Antibody recognition of the UPF0102 protein CMQ46_13215

A valine on a strand of the target, the gammaproteobacterial UPF0102 protein CMQ46_13215, offered an antibody both a nonpolar side chain to cover and a backbone to hydrogen-bond with. Nearby lay an acidic loop and the largely polar face of a helix. All structures and binding effects described here came from computation rather than measurement.

Target sequence: MKPADRRQAGHQLESLAASWLDQQGLQLVQQNFYCRVGEIDLIMMDEDTVVFVEVRFRSRTSFVDPISSINRKKQQRIIKTALYYLQRNKISNSARCRIDVLGISSASAGNYQFEWIKNAIQT

Starting antibody variable domains: VH: EVQLVQSGAEVKKPGESLNISCKASGYSFRKDNIAWVRQLPGKGLEWMGIIFLIPNVIRYSPSFQGQVTISADKSISTAYLQWRSLKASDSAVYYCARIHPKNPSLDLWGRGTLVTVSS VL: QSVLTQPPSVSGAPGQRVTISCAGSSSINLEYNDVYWYQQLPGTAPKLLIYGNNKRPSGVPDRFSGSKSGTSASLAITGLQAEDEADYYCQSSDYSSNELVVFGTGTKVTVL

Modelled complex:
């Protein structure tokens, strides 16, 4: 698979994640937020709660939950990026927010399975 | 009693600026997100953009990026659609609509603002 | 460019059933995105008719029904009435193209 094809495949999986979370009642605000300290895959709303989502693709044969595949250094970058986003958009520190993880694994015949862990990365 | 009240019809010349408004009435304007939709004469509906009041972010349709400015004033429950310099091709009806917080449907619509741009 | 294609028009006699299709292009996959339907009576703003593929808001008659199968969605109007003469739009999303809202091309329903 060429590098451009892998980027497009990754973008398709993040968009699939957004669609699936939308069907769960979240509303997509923004994809692929980047800053100097890190990146956030998806920013969603759960009513008045800002939800930062880390999207992880995992092997079908793995029984490890999605959060355990994210090392401490990556978790700290996600937290820092989320805090930067809240400051940049002038959202009060007392505003409700959380960081979720969505695991996606391939199933047979092009189907996908989803594991959503709410509030998976805590500050 | 719950409604979106849009500003009145506008007749303008090319090159003029314009600011049209959409005010929420009959409910608390704290959690609602507002979409703007264009309808050219005899044509279909076109999404222009959404303002998310929390987290205070504006998302433009790729087709409208850089052509208009969307904003809001939460203290008076009002969203705005602004042109710096109108073109004749901007003649249309402009709707605002509320995005439902649980399903992203446009469940409440303003009556529309007719904008006519002619020399 | 994301496109939701609808027939330009459909017609039926009073009491008949009409259907309106809504099909995604290669870039918009309705299998993974919910479909919404709007009715626009002549000279008025659009009104939400169907949300979440097949759900009706309060006040919408049950002769309006939505369905989705694979990459295609459909609105059915049974017991067609003169007041149903309007334009109908489907709507979905194409997050891969940053199009949070994509409207269909629209269908004019004519009551004969």
């Amino acid at each position: 698979m060429k590098p451009a094809d892998r980027r497009q495949a990754g973008h398709q999986l993040e968009s699939l994640a957004a669609s699936w979370l939308d069907q769960q009642g979240l509303q997509l605000v923004q994809q692929n937020f980047y800053c100097r300290v890190g990146e956030i895959d998806l920013i969603m709303m759960d009513e008045d709660t800002v939800v930062f989502v880390e999207v992880r693709f995992r092997s079908r044969t793995s029984f490890v939950d999605p959060i355990s595949s994210i090392n401490r250094k990556k978790q700290q970058r996600i937290i820092k990026t989320a805090l930067y986003y809240l400051q940049r958009n002038k959202i009060s520190n007392s505003a409700r927010c959380r960081i979720d993880v969505l695991g996606i694994s391939s199933a047979s015949a092009g189907n996908y399975q989803f594991e959503w862990i709410k509030n998976a990365i805590q500050t | 009693e719950v409604q979106l009240v849009q500003s009145g019809a506008e007749v303008k010349k090319p090159g003029e600026s314009l600011n049209i408004s959409c005010k929420a009435s009959g409910y608390s304007f704290r959690k609602d997100n507002i979409a703007w939709v264009r309808q050219l004469p005899g044509k279909g509906l076109e999404w222009m953009g959404i303002i998310f009041l929390i987290p205070n972010v504006i998302r433009y349709s790729p087709s409208f990026q850089g052509q208009v400015t969307i904003s809001a004033d939460k203290s008076i429950s009002t969203a705005y659609l602004q042109w710096r310099s109108l073109k004749a091709s901007d003649s249309a009806v402009y709707y605002c609509a509320r995005i439902h917080p649980k399903n992203p449907s446009l469940d409440l619509w303003g009556r529309g603002t007719l904008v006519t741009v002619s020399s | 460019q994301s496109v939701l294609t609808q027939p330009p028009s459909v017609s039926g006699a009073p009491g008949q059933r009409v259907t309106i299709s809504c099909a995604g292009s290669s870039s918009i996959n309705l299998e993974y995105n919910d479909v919404y339907w709007y009715q626009q009576l002549p000279g008025t703003a659009p009104k939400l008719l169907i949300y979440g593929n097949n759900k009706r808001p309060s006040g919408v008659p049950d002769r309006f029904s939505g369905s989705k199968s694979g990459t295609s969605a459909s609105l059915a109007i049974t017991g067609l009435q003169a007041e149903d003469e309007a334009d109908y739009y489907c709507q979905s999303s194409d997050y891969s193209s940053n199009e949070l809202v994509v409207f269909g091309t629209g269908t004019k329903v004519t009551v004969l």

Residues are numbered sequentially along each chain. In the starting design, the first incumbent, heavy-chain loop CDR-H2 covered that valine, target Val29. CDR-H1 and CDR-H3 met target Asp48 and Glu47, while the light chain lay along the target helix bearing Ser19, Asp22 and Gln23.

The first candidate had arginine in place of heavy-chain Ile54, a CDR-H2 residue that rested against target Met45. The predicted effect on binding was severely detrimental. No reliable pose emerged, perhaps because a long, charged side chain suited this nonpolar contact poorly.

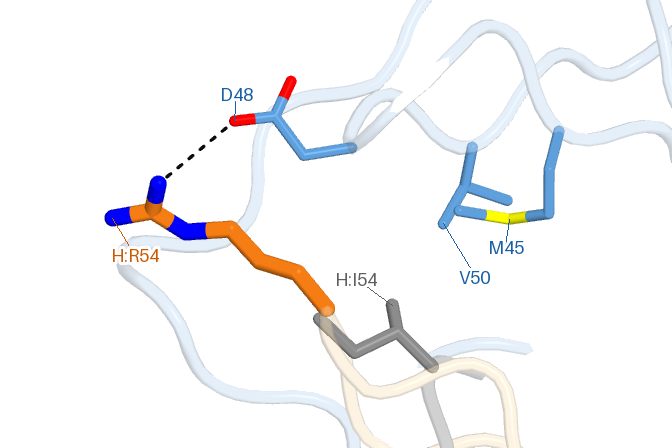
Arginine in place of heavy-chain Ile54, with the old side chain gray, the new one orange, and target Met45, Asp48 and Val50 blue. Here and below, any dashes link polar atoms that lie close in one sampled model; some don't hold up in repeat predictions, and the text doesn't count them.

The second candidate had asparagine in place of heavy-chain Lys31, which touched target Asp48, and tyrosine in place of heavy-chain Arg59, which hydrogen-bonded to the target's Val29 backbone. It also put leucine in place of light-chain Asp34 and alanine in place of light-chain Tyr95, hydrogen-bond partners of target Gln23 and Asp22 respectively. Together, these changes greatly decreased predicted affinity. The antibody could not be placed with confidence. Lost hydrogen bonds and a missing aromatic ring were plausible causes, but no mutation could be singled out.

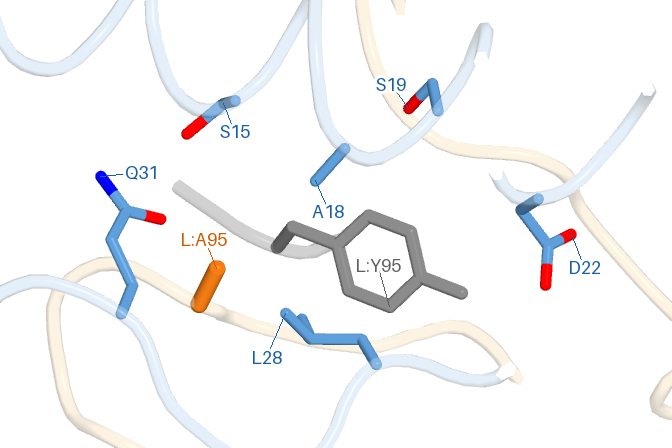
Alanine in place of light-chain Tyr95, near target Ala18, Ser19, Asp22 and Leu28.

Next came asparagine in place of light-chain Asp34, the CDR-L1 partner of target Gln23. This variant was expected to bind more tightly than the incumbent, and replaced it. Asn34 lay against Gln23, which now hydrogen-bonded to the backbone of light-chain Glu31, while light-chain Ser96 lost its bond to target Ser15. Removing a negative charge near target Asp22 may have eased repulsion.

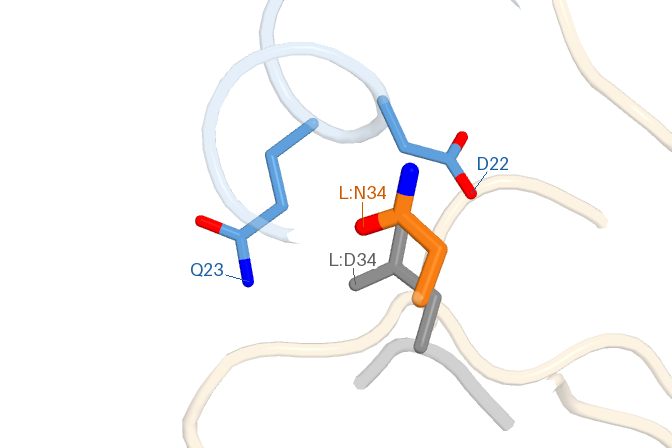
Asparagine in place of light-chain Asp34, beside target Asp22 and Gln23.

The fourth candidate put tyrosine in place of heavy-chain Phe52, which covered target Gln27 and Val29, and aspartate in place of heavy-chain Pro55, which sat among target Val29, Met45, Tyr85 and Ile91. It added serine in place of light-chain Tyr36 and aspartate in place of light-chain Ser93, both of which had grazed target Asp22. The modelled outcome was a greatly destabilized complex with no dependable pose. Carboxylates beside a hydrophobic patch and near an acid were likely liabilities, although neither was tested alone.

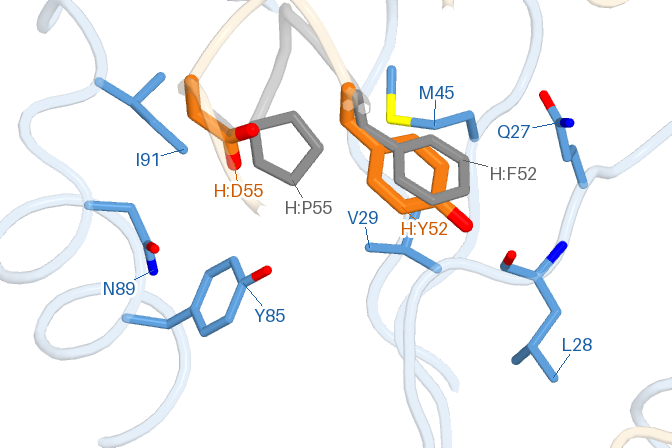
Aspartate in place of heavy-chain Pro55 and tyrosine in place of heavy-chain Phe52, laid onto the earlier design's pose near target Gln27, Val29, Met45 and Ile91.

Arginine in place of heavy-chain Ile54, the neighbor of target Met45, was then tried with light-chain Asn34 present. Predicted engagement of the target waned. This time a pose formed, but the arginine only brushed target Met45, Asp48, Ala95 and Arg96. It apparently gave up nonpolar packing without earning a salt bridge.

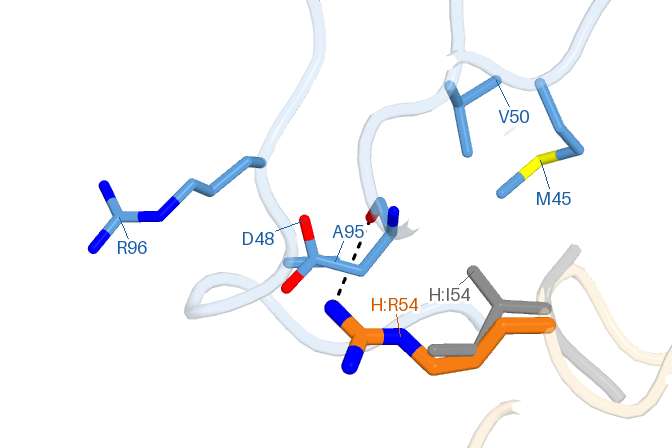
Arginine in place of heavy-chain Ile54, with target Met45, Asp48, Ala95 and Arg96.

The sixth candidate had threonine in place of heavy-chain Phe52, whose ring spanned target Gln27 and Val29. Computed against the incumbent, the outcome was strongly negative for binding. Threonine reached only Val29. Heavy-chain Ile54 and Arg59 and light-chain Leu100 also lost their packing against target Met45, Gln30 and Leu28 respectively, and new contacts elsewhere did not compensate. The ring probably helped seat the surrounding interface.

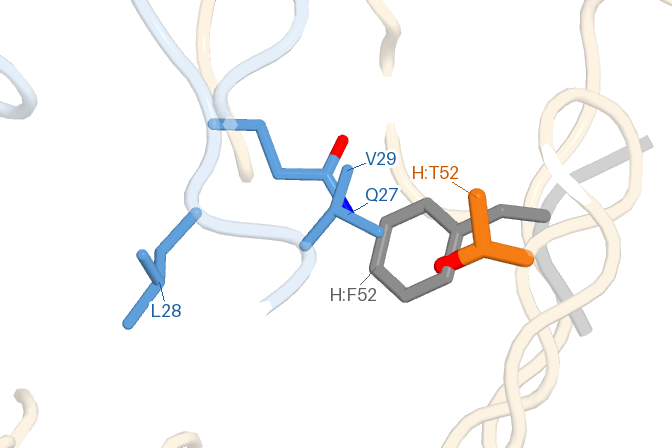
Threonine in place of heavy-chain Phe52, beside target Gln27, Leu28 and Val29.

The seventh candidate put tyrosine in place of light-chain Glu31, whose backbone bonded to target Gln23. The predicted effect on binding was neutral, and the incumbent stayed. Tyrosine kept the same bond, suggesting that the main chain mattered more here than the side chain.

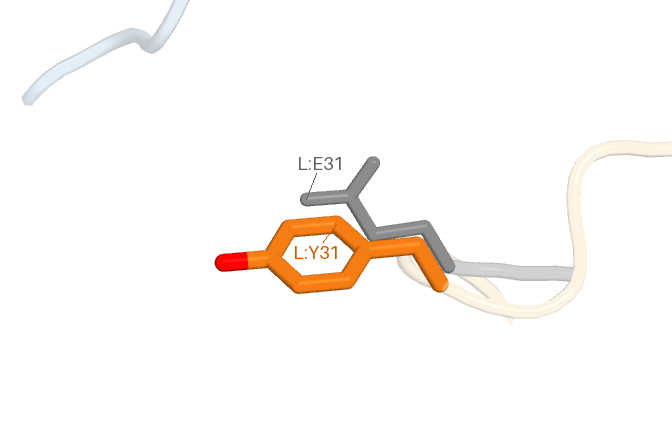
Tyrosine in place of light-chain Glu31, with no target residue close enough to be drawn.

Valine in place of heavy-chain Pro55 followed, at the patch formed by target Val29, Met45, Tyr85 and Ile91. The change increased the antibody's predicted affinity and was carried forward. Valine nestled against target Val29, Val50 and Ile91. Heavy-chain Asn56 gained a hydrogen bond to the target's Lys90 backbone, and heavy-chain Phe52 reached target Leu28 as light-chain Leu100 left it. Opening the proline ring may have let the loop settle while keeping it hydrophobic.

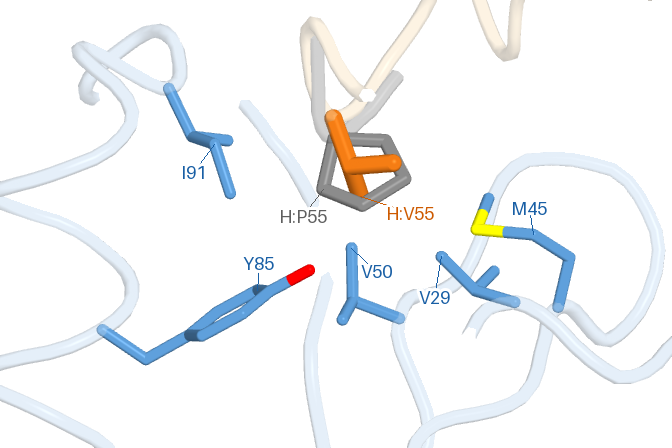
Valine in place of heavy-chain Pro55, among target Val29, Met45, Val50, Tyr85 and Ile91.

The ninth candidate put arginine in place of heavy-chain Lys31, by now salt-bridged to target Asp48; of light-chain Tyr32, which touched target Leu16, Phe114 and Gln23; and of light-chain Asn33, bonded to target Ser19. It also had phenylalanine in place of light-chain Tyr36, at the fringe of target Asp22. This variant was expected to bind less tightly than the incumbent. The arginines retained the Asp48, Leu16 and Ser19 contacts, but Arg32 lacked those to Phe114 and Gln23, and Phe36 found no lasting partner. Adjacent arginines may have crowded CDR-L1.

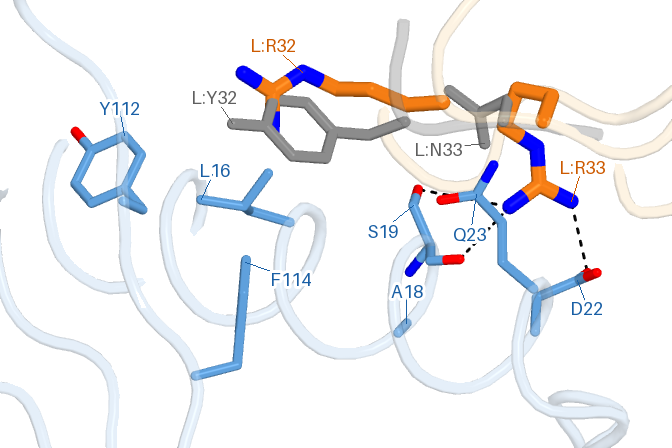
Arginines in place of light-chain Tyr32 and Asn33, near target Leu16, Ser19, Gln23 and Phe114.

Arginine in place of light-chain Tyr32, which lay against target Leu16 and Phe114, then appeared alone. It left the modelled stability of the complex essentially unchanged and was not adopted. Arg32 kept Leu16 and the backbone bond to target Gln23, although light-chain Asn34 slipped off that glutamine. The ring thus seemed dispensable, and the preceding loss probably arose from the other mutations or their combination.

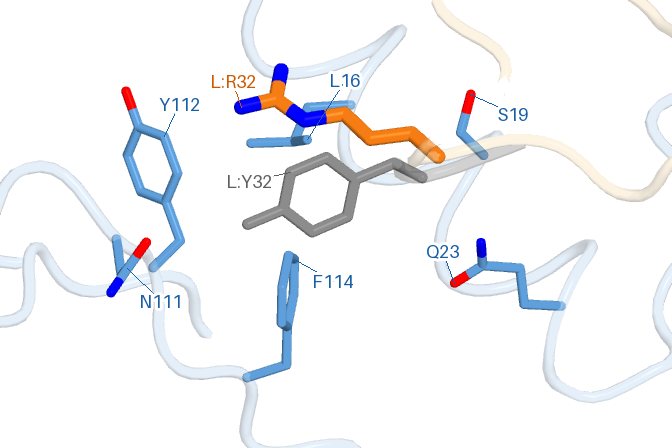
Arginine in place of light-chain Tyr32, near target Leu16, Gln23 and Phe114.

The eleventh candidate had aspartate in place of heavy-chain Val57, which touched target Val29. It also put glycine in place of light-chain Glu31, leucine in place of light-chain Asn33 and phenylalanine in place of light-chain Tyr95, residues hydrogen-bonded to target Gln23, Ser19 and Asp22 respectively. Predicted engagement of the target weakened. Those bonds disappeared, although Phe95 kept its packing and made a backbone bond to target Gln31, and Asp57 bonded to target Tyr85. Either the lost bonds along the helix or the charge beside Val29 could have been responsible.

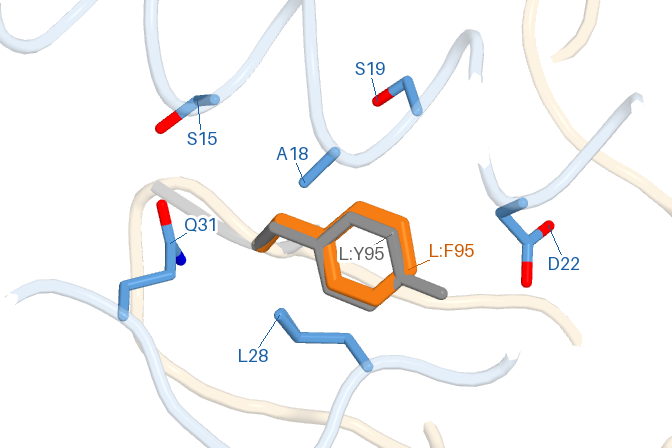
Phenylalanine in place of light-chain Tyr95, with target Ala18, Ser19, Asp22, Leu28 and Gln31.

The twelfth candidate put lysine in place of heavy-chain Pro101 and arginine in place of heavy-chain Pro104, CDR-H3 residues that touched target Glu47 and Gln27 respectively. It added glutamine in place of light-chain Tyr32, against target Leu16 and Phe114, and glycine in place of light-chain Asn98, which had no persistent contact. The computed outcome was positive for binding, and this candidate became the incumbent.

Lys101 formed a salt bridge with target Asp48. Arg104 formed one with target Asp22 and hydrogen-bonded to the target backbone at Asp22 and Leu26. Gln32 still touched Leu16, Gly98 stayed clear, and heavy-chain Asn33 lost its bond to target Gln27. Charge complementarity was the likeliest benefit, although no mutation was isolated.

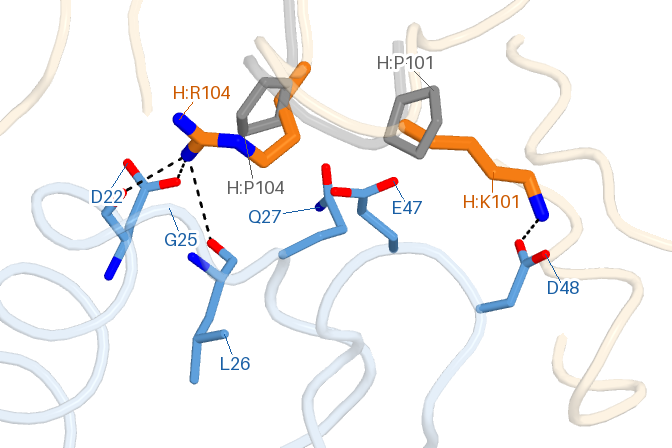
Arginine in place of heavy-chain Pro104 and lysine in place of heavy-chain Pro101, with target Asp22, Leu26, Gln27, Glu47 and Asp48.

The thirteenth candidate had arginine in place of heavy-chain Lys31, paired with target Asp48; glutamate in place of heavy-chain Val55, in the hydrophobic patch; and serine in place of heavy-chain Arg59, bonded to the target's Val29 backbone. It also had tryptophan in place of light-chain Tyr95, which lay against target Ala18, Ser19, Asp22 and Leu28. The predicted effect on binding was severely detrimental, and no trustworthy pose was found. A buried charge, a lost backbone bond or an oversized ring might each have contributed.

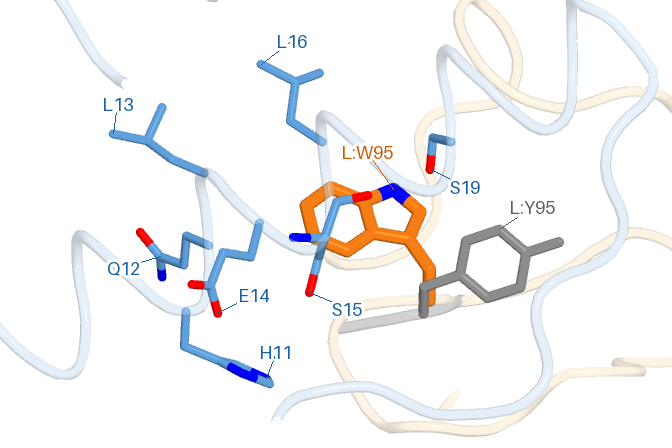
Tryptophan in place of light-chain Tyr95, laid onto the earlier design's pose near target His11, Ser15, Leu16 and Ser19.

The fourteenth candidate put lysine in place of heavy-chain Arg104, which held target Asp22 and the Leu26 backbone. The change did not appreciably alter predicted affinity, so arginine stayed. Lysine kept the salt bridge and backbone bond to Asp22 but merely touched Leu26, suggesting that a positive charge with enough reach mattered more than arginine's extra hydrogen bonding.

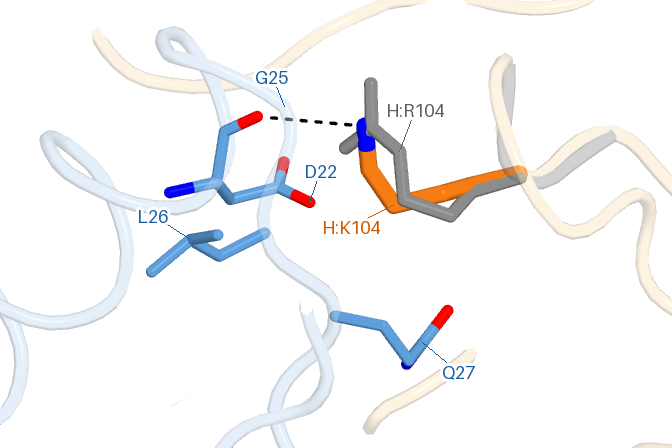
Lysine in place of heavy-chain Arg104, beside target Asp22, Gly25, Leu26 and Gln27.

The best design overall was the twelfth candidate, which had a confidently modelled interface and was predicted to bind far better than the start. It carried the new heavy-chain residues Val55, Lys101 and Arg104 and light-chain residues Gln32, Asn34 and Gly98.

Final sequence: VH: EVQLVQSGAEVKKPGESLNISCKASGYSFRKDNIAWVRQLPGKGLEWMGIIFLIVNVIRYSPSFQGQVTISADKSISTAYLQWRSLKASDSAVYYCARIHKKNRSLDLWGRGTLVTVSS VL: QSVLTQPPSVSGAPGQRVTISCAGSSSINLEQNNVYWYQQLPGTAPKLLIYGNNKRPSGVPDRFSGSKSGTSASLAITGLQAEDEADYYCQSSDYSSGELVVFGTGTKVTVL

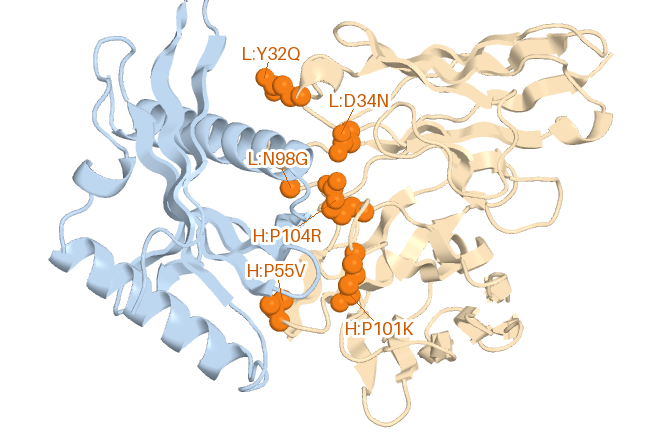
The whole final complex, with the target pale blue, the antibody pale orange and the side chains that differ from the start as orange spheres.

The predictions favored a hydrophobic CDR-H2 over target Val29 and its neighbors: an aromatic ring at heavy-chain position 52 and branched nonpolar side chains at 54, 55 and 57, with Arg59 bonding to the target backbone. Around that center they favored positive charge at heavy-chain positions 31 and 101, facing target Asp48, and either arginine or lysine at 104, facing target Asp22. Along the helix they preferred a neutral amide to an acid at light-chain position 34 and tolerated substitutions at 31 and 32. Light-chain Asn33 and Tyr95 appeared worth keeping, though they were changed only in groups. The clearest things to avoid were shrinking heavy-chain Phe52 and putting arginine at heavy-chain position 54, and the grouped mutations also argued, less firmly, against acidic side chains on the hydrophobic patch.